The target was dTDP-glucose 4,6-dehydratase from Lactobacillales.

Target sequence: MTDYKNILVTGGAGFIGANFVRYIVEEHPDVFVTVLDKLTYAGNKENLAGLPEDRVKLVVGDIADAPLVDQLVAETDAVIHYAAESHNDNSLKDPSPFVQTNIIGTYTLIEAARKYNKRFHHVSTDEVYGDLPLREDLPGHGEGAGEKFTPESQYRPSSPYSSTKAGSDLLVRAWVRSFGLQATISNTSNNYGRYRHIEKFIPRQVTNILSGI

Starting minibinder sequence: DAFEALFILIVLMQNGDDDDEDDIERLLEIIDELEELIKNNDDYEQIRQIVKVFRPEVEYRRRR

The two are predicted to dock like this:
Amino acid sequence: MTDYKNILVTGGAGFIGANFVRYIVEEHPDVFVTVLDKLTYAGNKENLAGLPEDRVKLVVGDIADAPLVDQLVAETDAVIHYAAESHNDNSLKDPSPFVQTNIIGTYTLIEAARKYNKRFHHVSTDEVYGDLPLREDLPGHGEGAGEKFTPESQYRPSSPYSSTKAGSDLLVRAWVRSFGLQATISNTSNNYGRYRHIEKFIPRQVTNILSGI
Amino acid sequence: DAFEALFILIVLMQNGDDDDEDDIERLLEIIDELEELIKNNDDYEQIRQIVKVFRPEVEYRRRR
């Protein structure tokens, strides 16, 4: 059976991930969703409230837990990765939780996806570029942008979140290049205020995976 | 520690000038230092595997 009947959504109890889970429940009636979420500050099981228990299962756990992830990825048809450690307050003194979640956790997921030959979709956000001036003079946008920032101090990440989330993008790309990981990456744009139409933030790459394309 | 060194490596890989040979050489030196720091320590196996993949990514930049 090549149809996707069971998907693993990491970070699916967070705001964006939970909206994706609701979309799947509404639009793909044959798909069962396993949510893996640590339920830290960003994750809230109330975001999954009202979803039928025969369509969605919440597993409370850490994406860096290799035995748990290995089991869950082996049991699913595809992995949709929303999870990230995202708090930027006093935790800026200690980057280790962000490295553990955003780097080691992503490694754990993509290695399991590679081992079991599963499709992997990585969700990136504008916040990975938040302290990089994408709006002007961004060094990565081309040679003509100019280098207007001072070395290191302005471009040094203002938060471990931004840097390690961008690093998770690098990891996924490296696994594709080195091992042929079946992966896609999407960027979820920030919007003014709250999301008004959830389907506008579900990337076509993800809907193509679910439709068998 | 190893987590801090990996964080620094990731930051530098994102912000370095790919055309600067000195930046590329500095990245490779950091990779060498990180590999030595985690050498023979099974607690850092995941970091070791990440660094093994990052080395060719940095070396690819030298080729343009």
């Amino acid at each position: 059976m090549t149809d996707y009947k069971n998907i693993l959504v990491t970070g699916g109890a967070g705001f964006i991930g939970a909206n994706f889970v609701r979309y799947i429940v509404e639009e793909h009636p044959d798909v069962f969703v396993t949510v893996l979420d640590k339920l830290t500050y960003a994750g809230n099981k109330e975001n999954l409230a009202g979803l039928p228990e025969d369509r969605v299962k919440l597993v409370v756990g850490d994406i860096a837990d290799a035995p748990l992830v290995d089991q869950l990825v082996a049991e699913t048809d595809a992995v949709i990765h929303y999870a990230a450690e995202s708090h930027n307050d006093n935790s800026l003194k200690d980057p280790s939780p962000f490295v553990q979640t955003n780097i080691i956790g992503t490694y754990t997921l993509i290695e399991a996806a590679r081992k079991y030959n599963k499709r992997f979709h990585h969700v990136s956000t504008d916040e990975v570029y938040g302290d990089l001036p994408l709006r002007e003079d961004l060094p990565g946008h081309g040679e003509g942008a100019g280098e207007k920032f001072t070395p290191e101090s302005q471009y040094r990440p203002s938060s471990p979140y931004s840097s390690t989330k961008a690093g998770s993008d690098l990891l996924v790309r490296a696994w594709v290049r080195s091992f042929g990981l079946q992966a896609t990456i999407s960027n979820t744009s920030n919007n003014y205020g709250r999301y008004r139409h959830i389907e506008k933030f579900i990337p076509r790459q993800v809907t193509n995976i679910l439709s068998g394309i | 520690d190893a987590f801090e060194a990996l964080f620094i490596l990731i930051v530098l890989m994102q912000n370095g000038d790919d055309d600067d040979e000195d930046d590329i050489e500095r990245l490779l030196e950091i990779i060498d230092e990180l590999e030595e720091l985690i050498k023979n320590n099974d607690d850092y196996e995941q970091i070791r595997q990440i660094v093994k993949v990052f080395r060719p990514e940095v070396e690819y930049r030298r080729r343009r």

All structures and binding outcomes described here were computed, and none was measured.

## Candidate 1: positions 3 and 50

Changing the binder's F to D at position 3, in helix 1, and I to V at position 50, in helix 3, weakened predicted binding. Both mutations removed hydrophobic surface, but neither version could be placed reliably on the target, so no contact explained the loss. The starting sequence remained the working design.

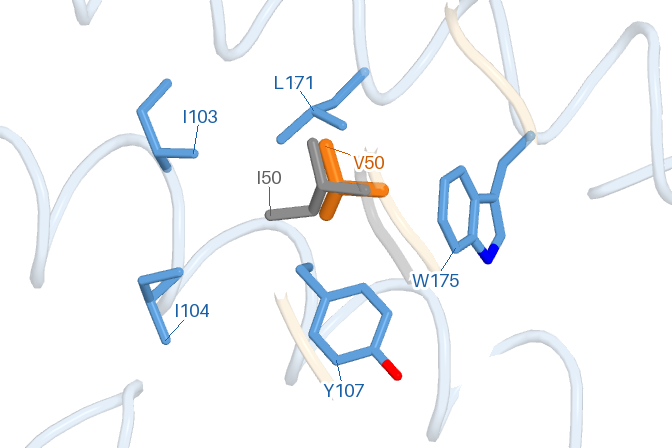
I to V at position 50 is shown near target I103, I104, Y107, L171 and W175, with the old side chain gray, the new one orange and target residues blue. Dashes in these pictures mark polar contacts in a single prediction; the text counts only contacts that most of the models share.

## Candidate 2: positions 11 and 57

When V to L at position 11 and E to F at position 57 were applied, predicted binding went down. Helix 1 gained a larger aliphatic group, and helix 3 traded a charge for an aromatic ring. The binding mode stayed uncertain, leaving the cause unknown, and both mutations were dropped.

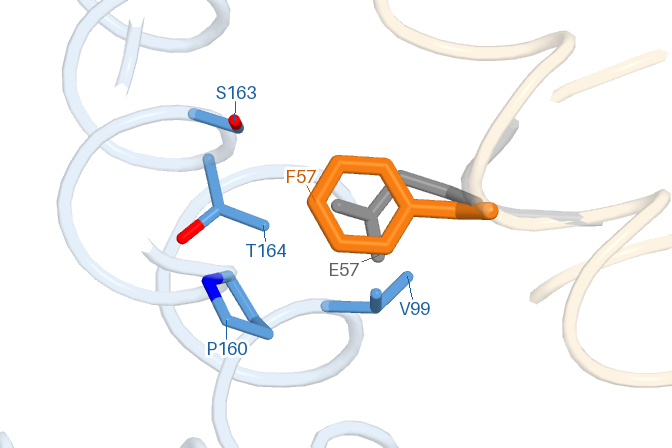
E to F at position 57 is shown with target V99, P160, S163 and T164, the old binder laid onto the new pose.

## Candidate 3: positions 15 and 54

N to G at position 15 and F to Y at position 54 rendered the binder less potent in the model. Glycine tends to loosen a helix, here helix 1, and a tyrosine hydroxyl, here in helix 3, is costly to bury without a partner. With no dependable placement, these remained only possibilities. Neither mutation was kept.

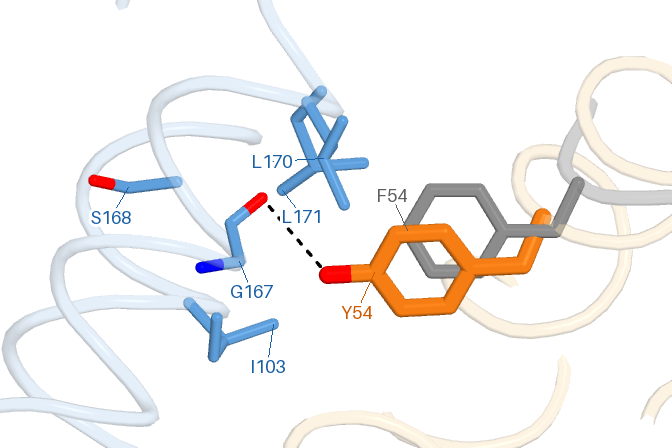
F to Y at position 54 is shown near target I103, G167, S168, L170 and L171.

## Candidate 4: positions 14 and 54

The variant with Q to K at position 14 and F to L at position 54 was predicted to bind about as well as the working design. A positive charge on helix 1 and a smaller hydrophobic group on helix 3 left its position on the target unresolved. The starting sequence stayed in place.

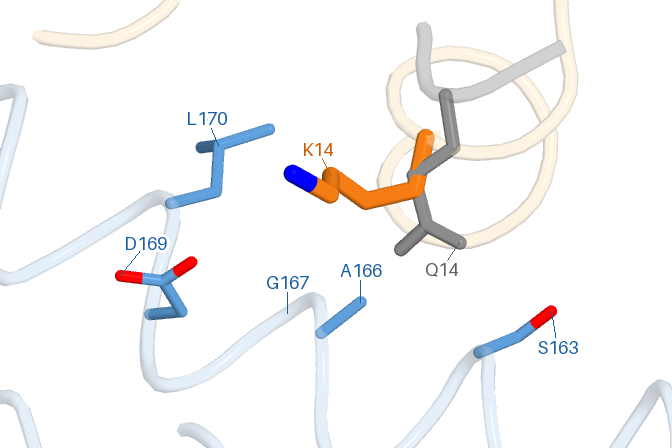
Q to K at position 14 is shown near target S163, A166, G167, D169 and L170.

## Candidate 5: positions 7 and 14

F to Y at position 7 and Q to L at position 14 were compared together with the working design, and predicted binding was judged better. A defined binding mode emerged, in which the binder's Y7 rested against target P160 and S163, while L14, two turns along helix 1, met target A166 and L170.

Aromatic rings fit well against proline, and leucine suits a nonpolar patch better than glutamine does. Either mutation could have driven the gain, and both entered the working design.

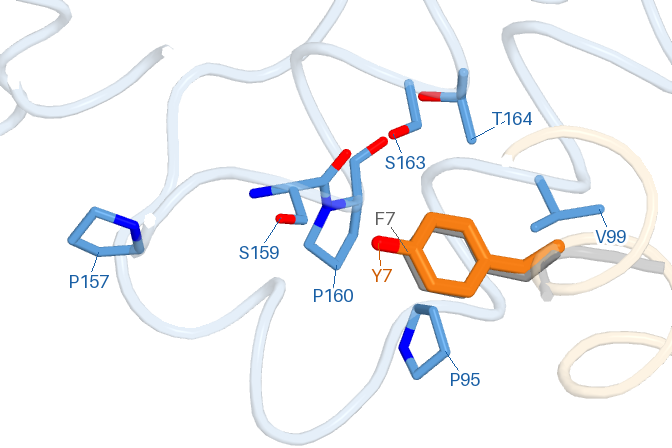
F to Y at position 7 is shown among target P95, V99, P157, S159, P160, S163 and T164.

## Candidate 6: positions 7 and 49

For Y to I at position 7 with Q to N at position 49, the direction of predicted binding was downward. The binder's I7 touched target V99 and T164 in place of P160 and S163, and its L6 lost contact with V99. In helix 3, N49 kept glutamine's contact with target Y107 and added a hydrogen bond to it. That bond apparently did not offset the altered packing of helix 1, and the candidate was set aside.

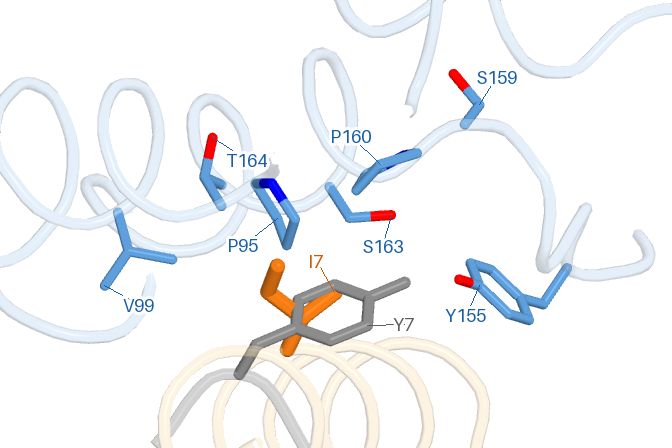
Y to I at position 7 is shown among target P95, V99, Y155, S159, P160, S163 and T164.

## Candidate 7: positions 46 and 60

Q to P at position 46 and Y to W at position 60, both in helix 3, made the binder bind better in the prediction. P46 retained contact with target I104 and Y107 but gave up glutamine's hydrogen bond to target T108. Neither aromatic residue at position 60 engaged the target steadily. Elsewhere, the binder's F3 gained target I104, while L14 lost target L170.

Proline is often tolerated near the start of a helix and may have adjusted how the binder sat, though its effect was not isolated. Both mutations were carried forward.

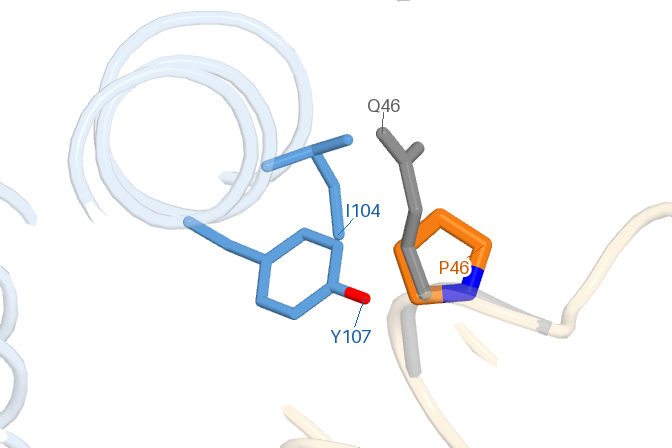
Q to P at position 46 is shown with target I104 and Y107, the old binder laid onto the new pose.

## Candidate 8: positions 14 and 47

With L to Q at position 14 and I to Y at position 47, predicted binding fell sharply. L14 had sat against target A166, whereas Q14 only grazed that residue and nearby S163, G167 and L170. In helix 3, Y47 pressed more closely on target I104 than isoleucine had.

The whole binder shifted, separating its F3 from target I104 and its Y7 from target P95. Its E4 also left the like charge of target D94, evidently too small a relief. Lost hydrophobic contact at 14 or added bulk at 47 could have caused the shift. Both mutations were rejected.

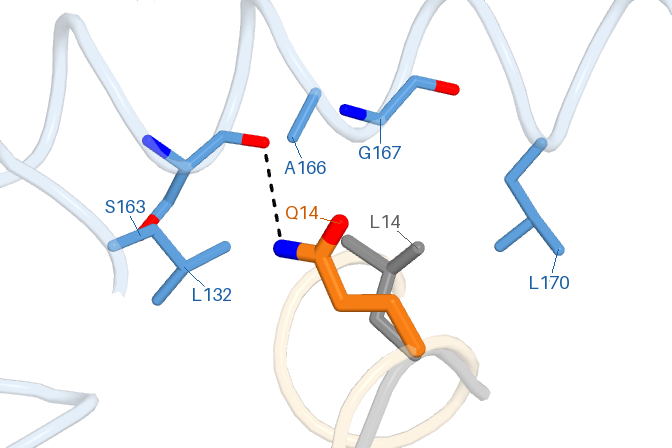
L to Q at position 14 is shown near target L132, S163, A166, G167 and L170.

## Candidate 9: positions 7 and 15

Y to V at position 7 and N to L at position 15 rendered the binder far less potent in the model, and its placement became unreliable. In the working design, Y7 by now spanned target P95, V99, P160, S163 and T164, while N15 merely brushed target P133. Valine was probably too short to cover tyrosine's site, although L15 may also have contributed. Neither was retained.

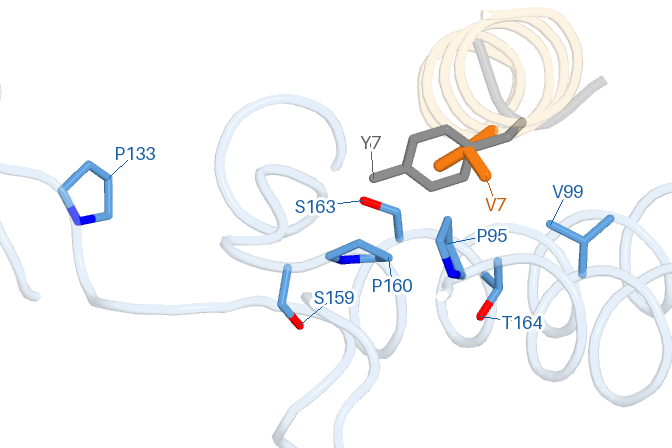
Y to V at position 7 is shown with target P95, V99, P133, S159, P160, S163 and T164.

## Candidate 10: positions 7 and 50

The variant with Y to I at position 7 and I to G at position 50 was predicted to bind far worse. No credible binding mode remained. Besides losing the Y7 ring, the binder lost the side chain that had lain against target Y107 and L171, and glycine may have destabilized helix 3. I7 had allowed a defined complex in candidate 6, which suggested that G50 added to the damage. The working design was unchanged.

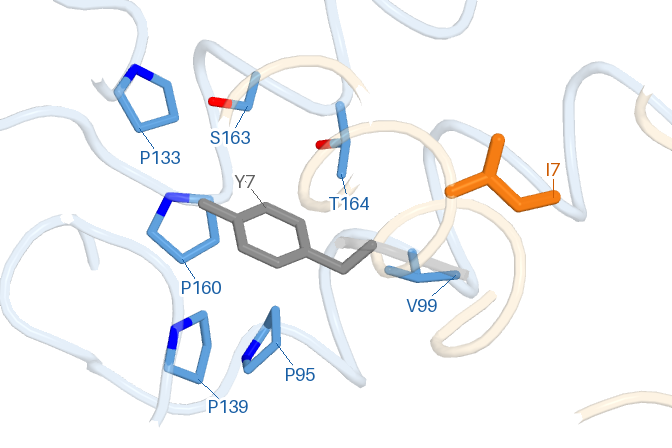
Y to I at position 7 is shown with target P95, V99, P160, S163 and T164, the variant laid onto the earlier design's pose.

## Candidate 11: positions 6 and 7

Against the working design, L to Y at position 6 with Y to T at position 7 was judged far worse in predicted binding. L6 had touched target V99 beside the site held by Y7, but the variant could not be positioned with confidence. A tyrosine one residue earlier points about 100 degrees around the helix, so it probably could not stand in for Y7, and threonine offered little reach. Both mutations were discarded.

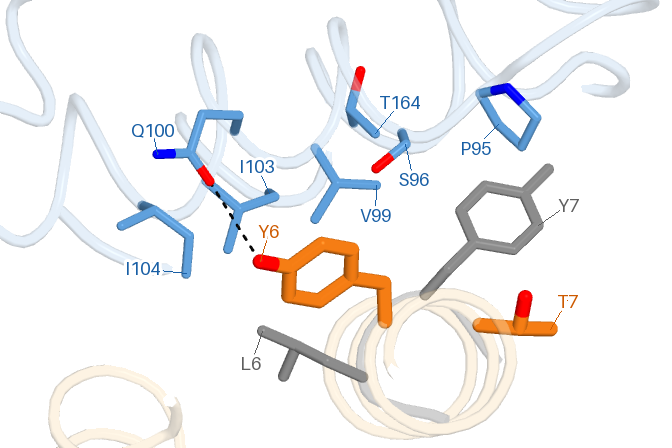
L to Y at position 6 and Y to T at position 7 are shown near target P95, S96, V99, Q100, I103, I104 and T164.

## Candidate 12: positions 20 and 46

For D to P at position 20 with P to L at position 46, predicted binding moved steeply downward, and the binding mode became uncertain. D20 lay in a loop with no lasting target contact, while P46 had rested on target I104 and Y107. Leucine may have fitted that spot poorly, or the new proline may have distorted the loop. The pair was not kept.

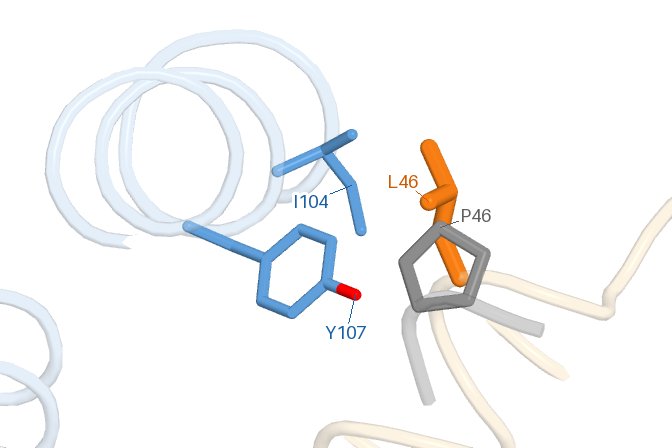
P to L at position 46 is shown beside target I104 and Y107.

## Candidate 13: positions 12 and 17

L to A at position 12 and D to N at position 17 improved predicted binding. Position 12, in helix 1, had no steady target contact before or after. In the following loop, N17 lightly touched target P151, where aspartate had made no lasting contact. So little changed at the interface that the contacts did not explain the gain. Both mutations joined the working design.

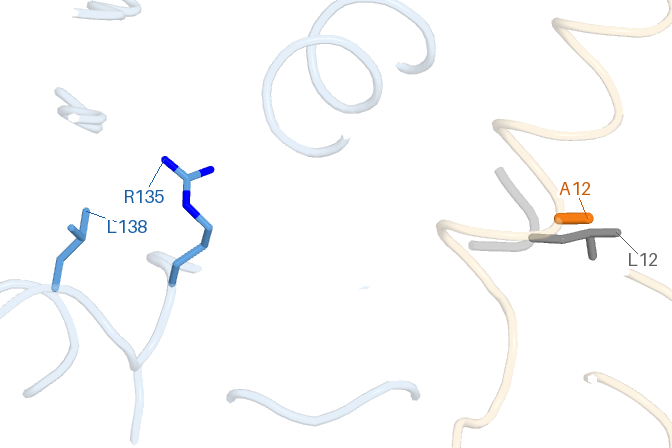
L to A at position 12 is shown with target R135 and L138.

## Candidate 14: positions 7 and 16

When Y to R at position 7 and G to S at position 16 were applied, predicted binding dropped steeply, and the binder no longer had a well-defined position. G16, in the loop, had not engaged the target, making the loss of Y7 the likelier cause. Arginine has length, but its flexible, charged side chain seemed ill suited to the uncharged site around target V99 and P160. Neither mutation was adopted.

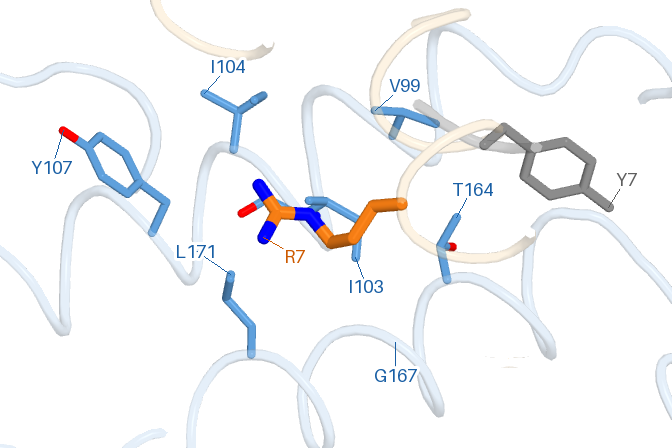
Y to R at position 7 is shown with target V99, I103, I104, Y107, T164, G167 and L171, the variant laid onto the earlier design's pose.

## Candidate 15: positions 16 and 54

G to A at position 16 and F to L at position 54 left the binder neither more nor less potent in the model. Position 16 still made no steady contact. F54 had nestled against target L170, L171 and A174, which L54 only skimmed. Meanwhile the binder's L14 regained target L170 and its I10 lost target I103. These changes may have roughly balanced, and the working design kept G16 and F54.

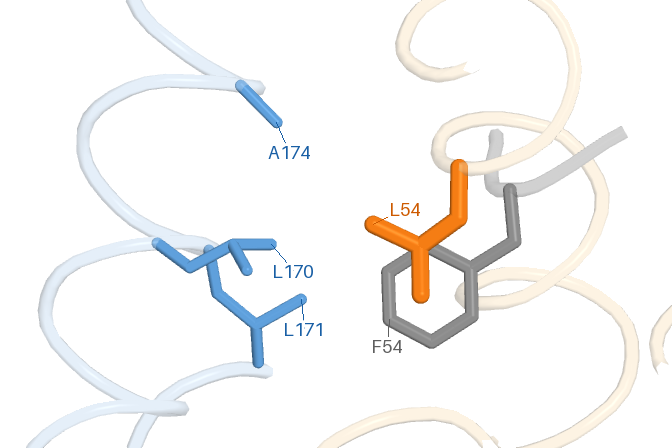
F to L at position 54 is shown beside target L170, L171 and A174.

## Candidate 16: positions 3 and 56

The variant with F to E at position 3 and P to A at position 56 was predicted to bind better. F3 had lain across target S96, V99, Q100 and I104. E3 kept the V99 contact and formed a hydrogen bond to S96. The binder's L6 lost V99, and its E4 moved clear of target D94, relieving a likely repulsion.

A56 just reached target S178, where proline had made no steady contact, and removing a proline from within helix 3 may have made that helix more regular. The two contributions could not be separated, and both mutations were carried forward.

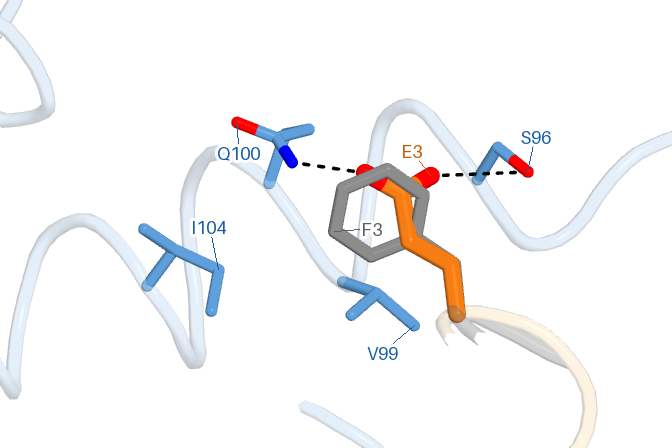
F to E at position 3 is shown with target S96, V99, Q100 and I104.

## Candidate 17: positions 10 and 18

I to V at position 10 with D to P at position 18 was judged equivalent to the working design in predicted binding. The shorter valine still reached target I103 from helix 1, and loop position 18 had no steady contact in either form. The preserved packing plausibly accounted for the result, and the working design stood.

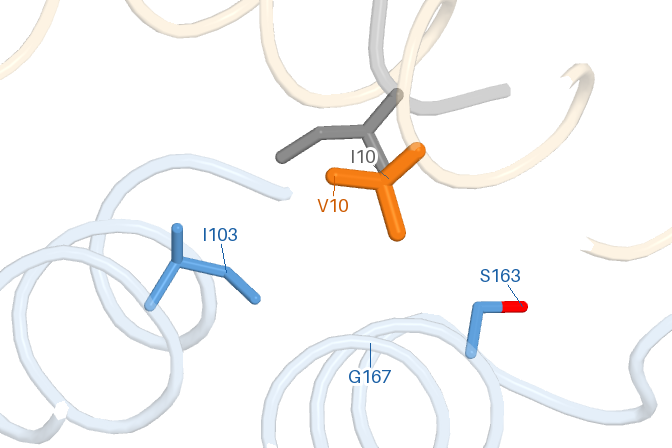
I to V at position 10 is shown near target I103, S163 and G167.

## Candidate 18: positions 11 and 46

For V to L at position 11 with P to I at position 46, the predicted direction was downward. L11 grazed target S163 as valine had, and I46 met target I104 and Y107 as proline had, but the binder's E3 lost target V99. These similar contacts explained little, although proline's compact ring or backbone constraint may have mattered. Both mutations were dropped.

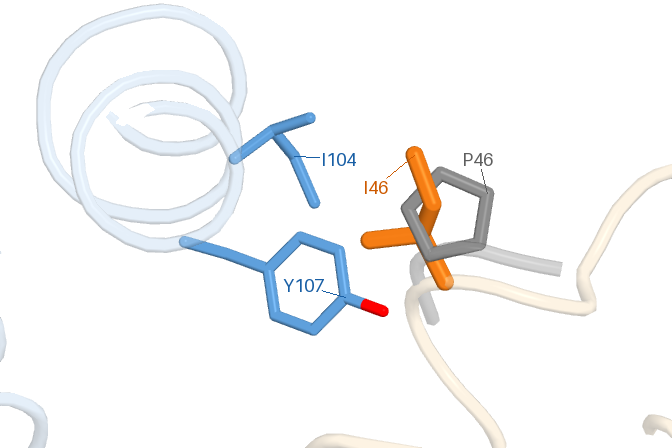
P to I at position 46 is shown beside target I104 and Y107.

## What the predictions favored

Candidate 16 was the best design overall, with a confidently modelled interface and far better predicted binding than the start. It carried new residues E3, Y7, A12, L14, N17, P46, A56 and W60.

Final sequence: DAEEALYILIVAMLNGNDDDEDDIERLLEIIDELEELIKNNDDYEPIRQIVKVFRAEVEWRRRR

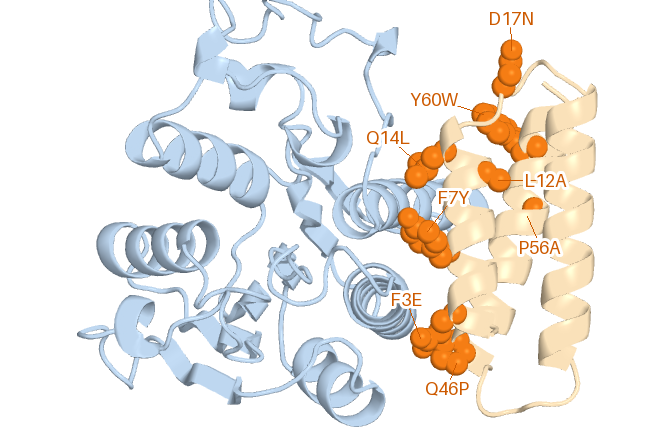
The whole final complex is shown with the target pale blue, the binder pale orange and side chains that differ from the start as orange spheres.

The predictions favored two binder helices laid across a mostly helical, largely hydrophobic target surface. On helix 1, they favored tyrosine at position 7, against target P95, V99, P160, S163 and T164, and leucine at 14, against target Y155, S163 and A166. Isoleucine or valine served at 10, beside target I103, and M13 met target L170. At position 3, glutamate offered a hydrogen bond to target S96.

On helix 3, they favored proline at 46, against target I104 and Y107, with Q49 also on Y107. Hydrophobic side chains carried the middle: I50 against target Y107 and L171, V53 against target A174, W175 and F179, and F54 against target L170 and L171, where leucine was tolerated. At the far end, acidic E57 formed a salt bridge with target R177, which W60 also contacted.

The predictions argued against smaller or positively charged replacements for Y7, leucine or isoleucine at 46, glycine at 50, and glutamine at 14 combined with tyrosine at 47. Since every candidate carried two mutations, these preferences were inferences, best supported at position 7, where every candidate that removed the tyrosine had weaker predicted binding.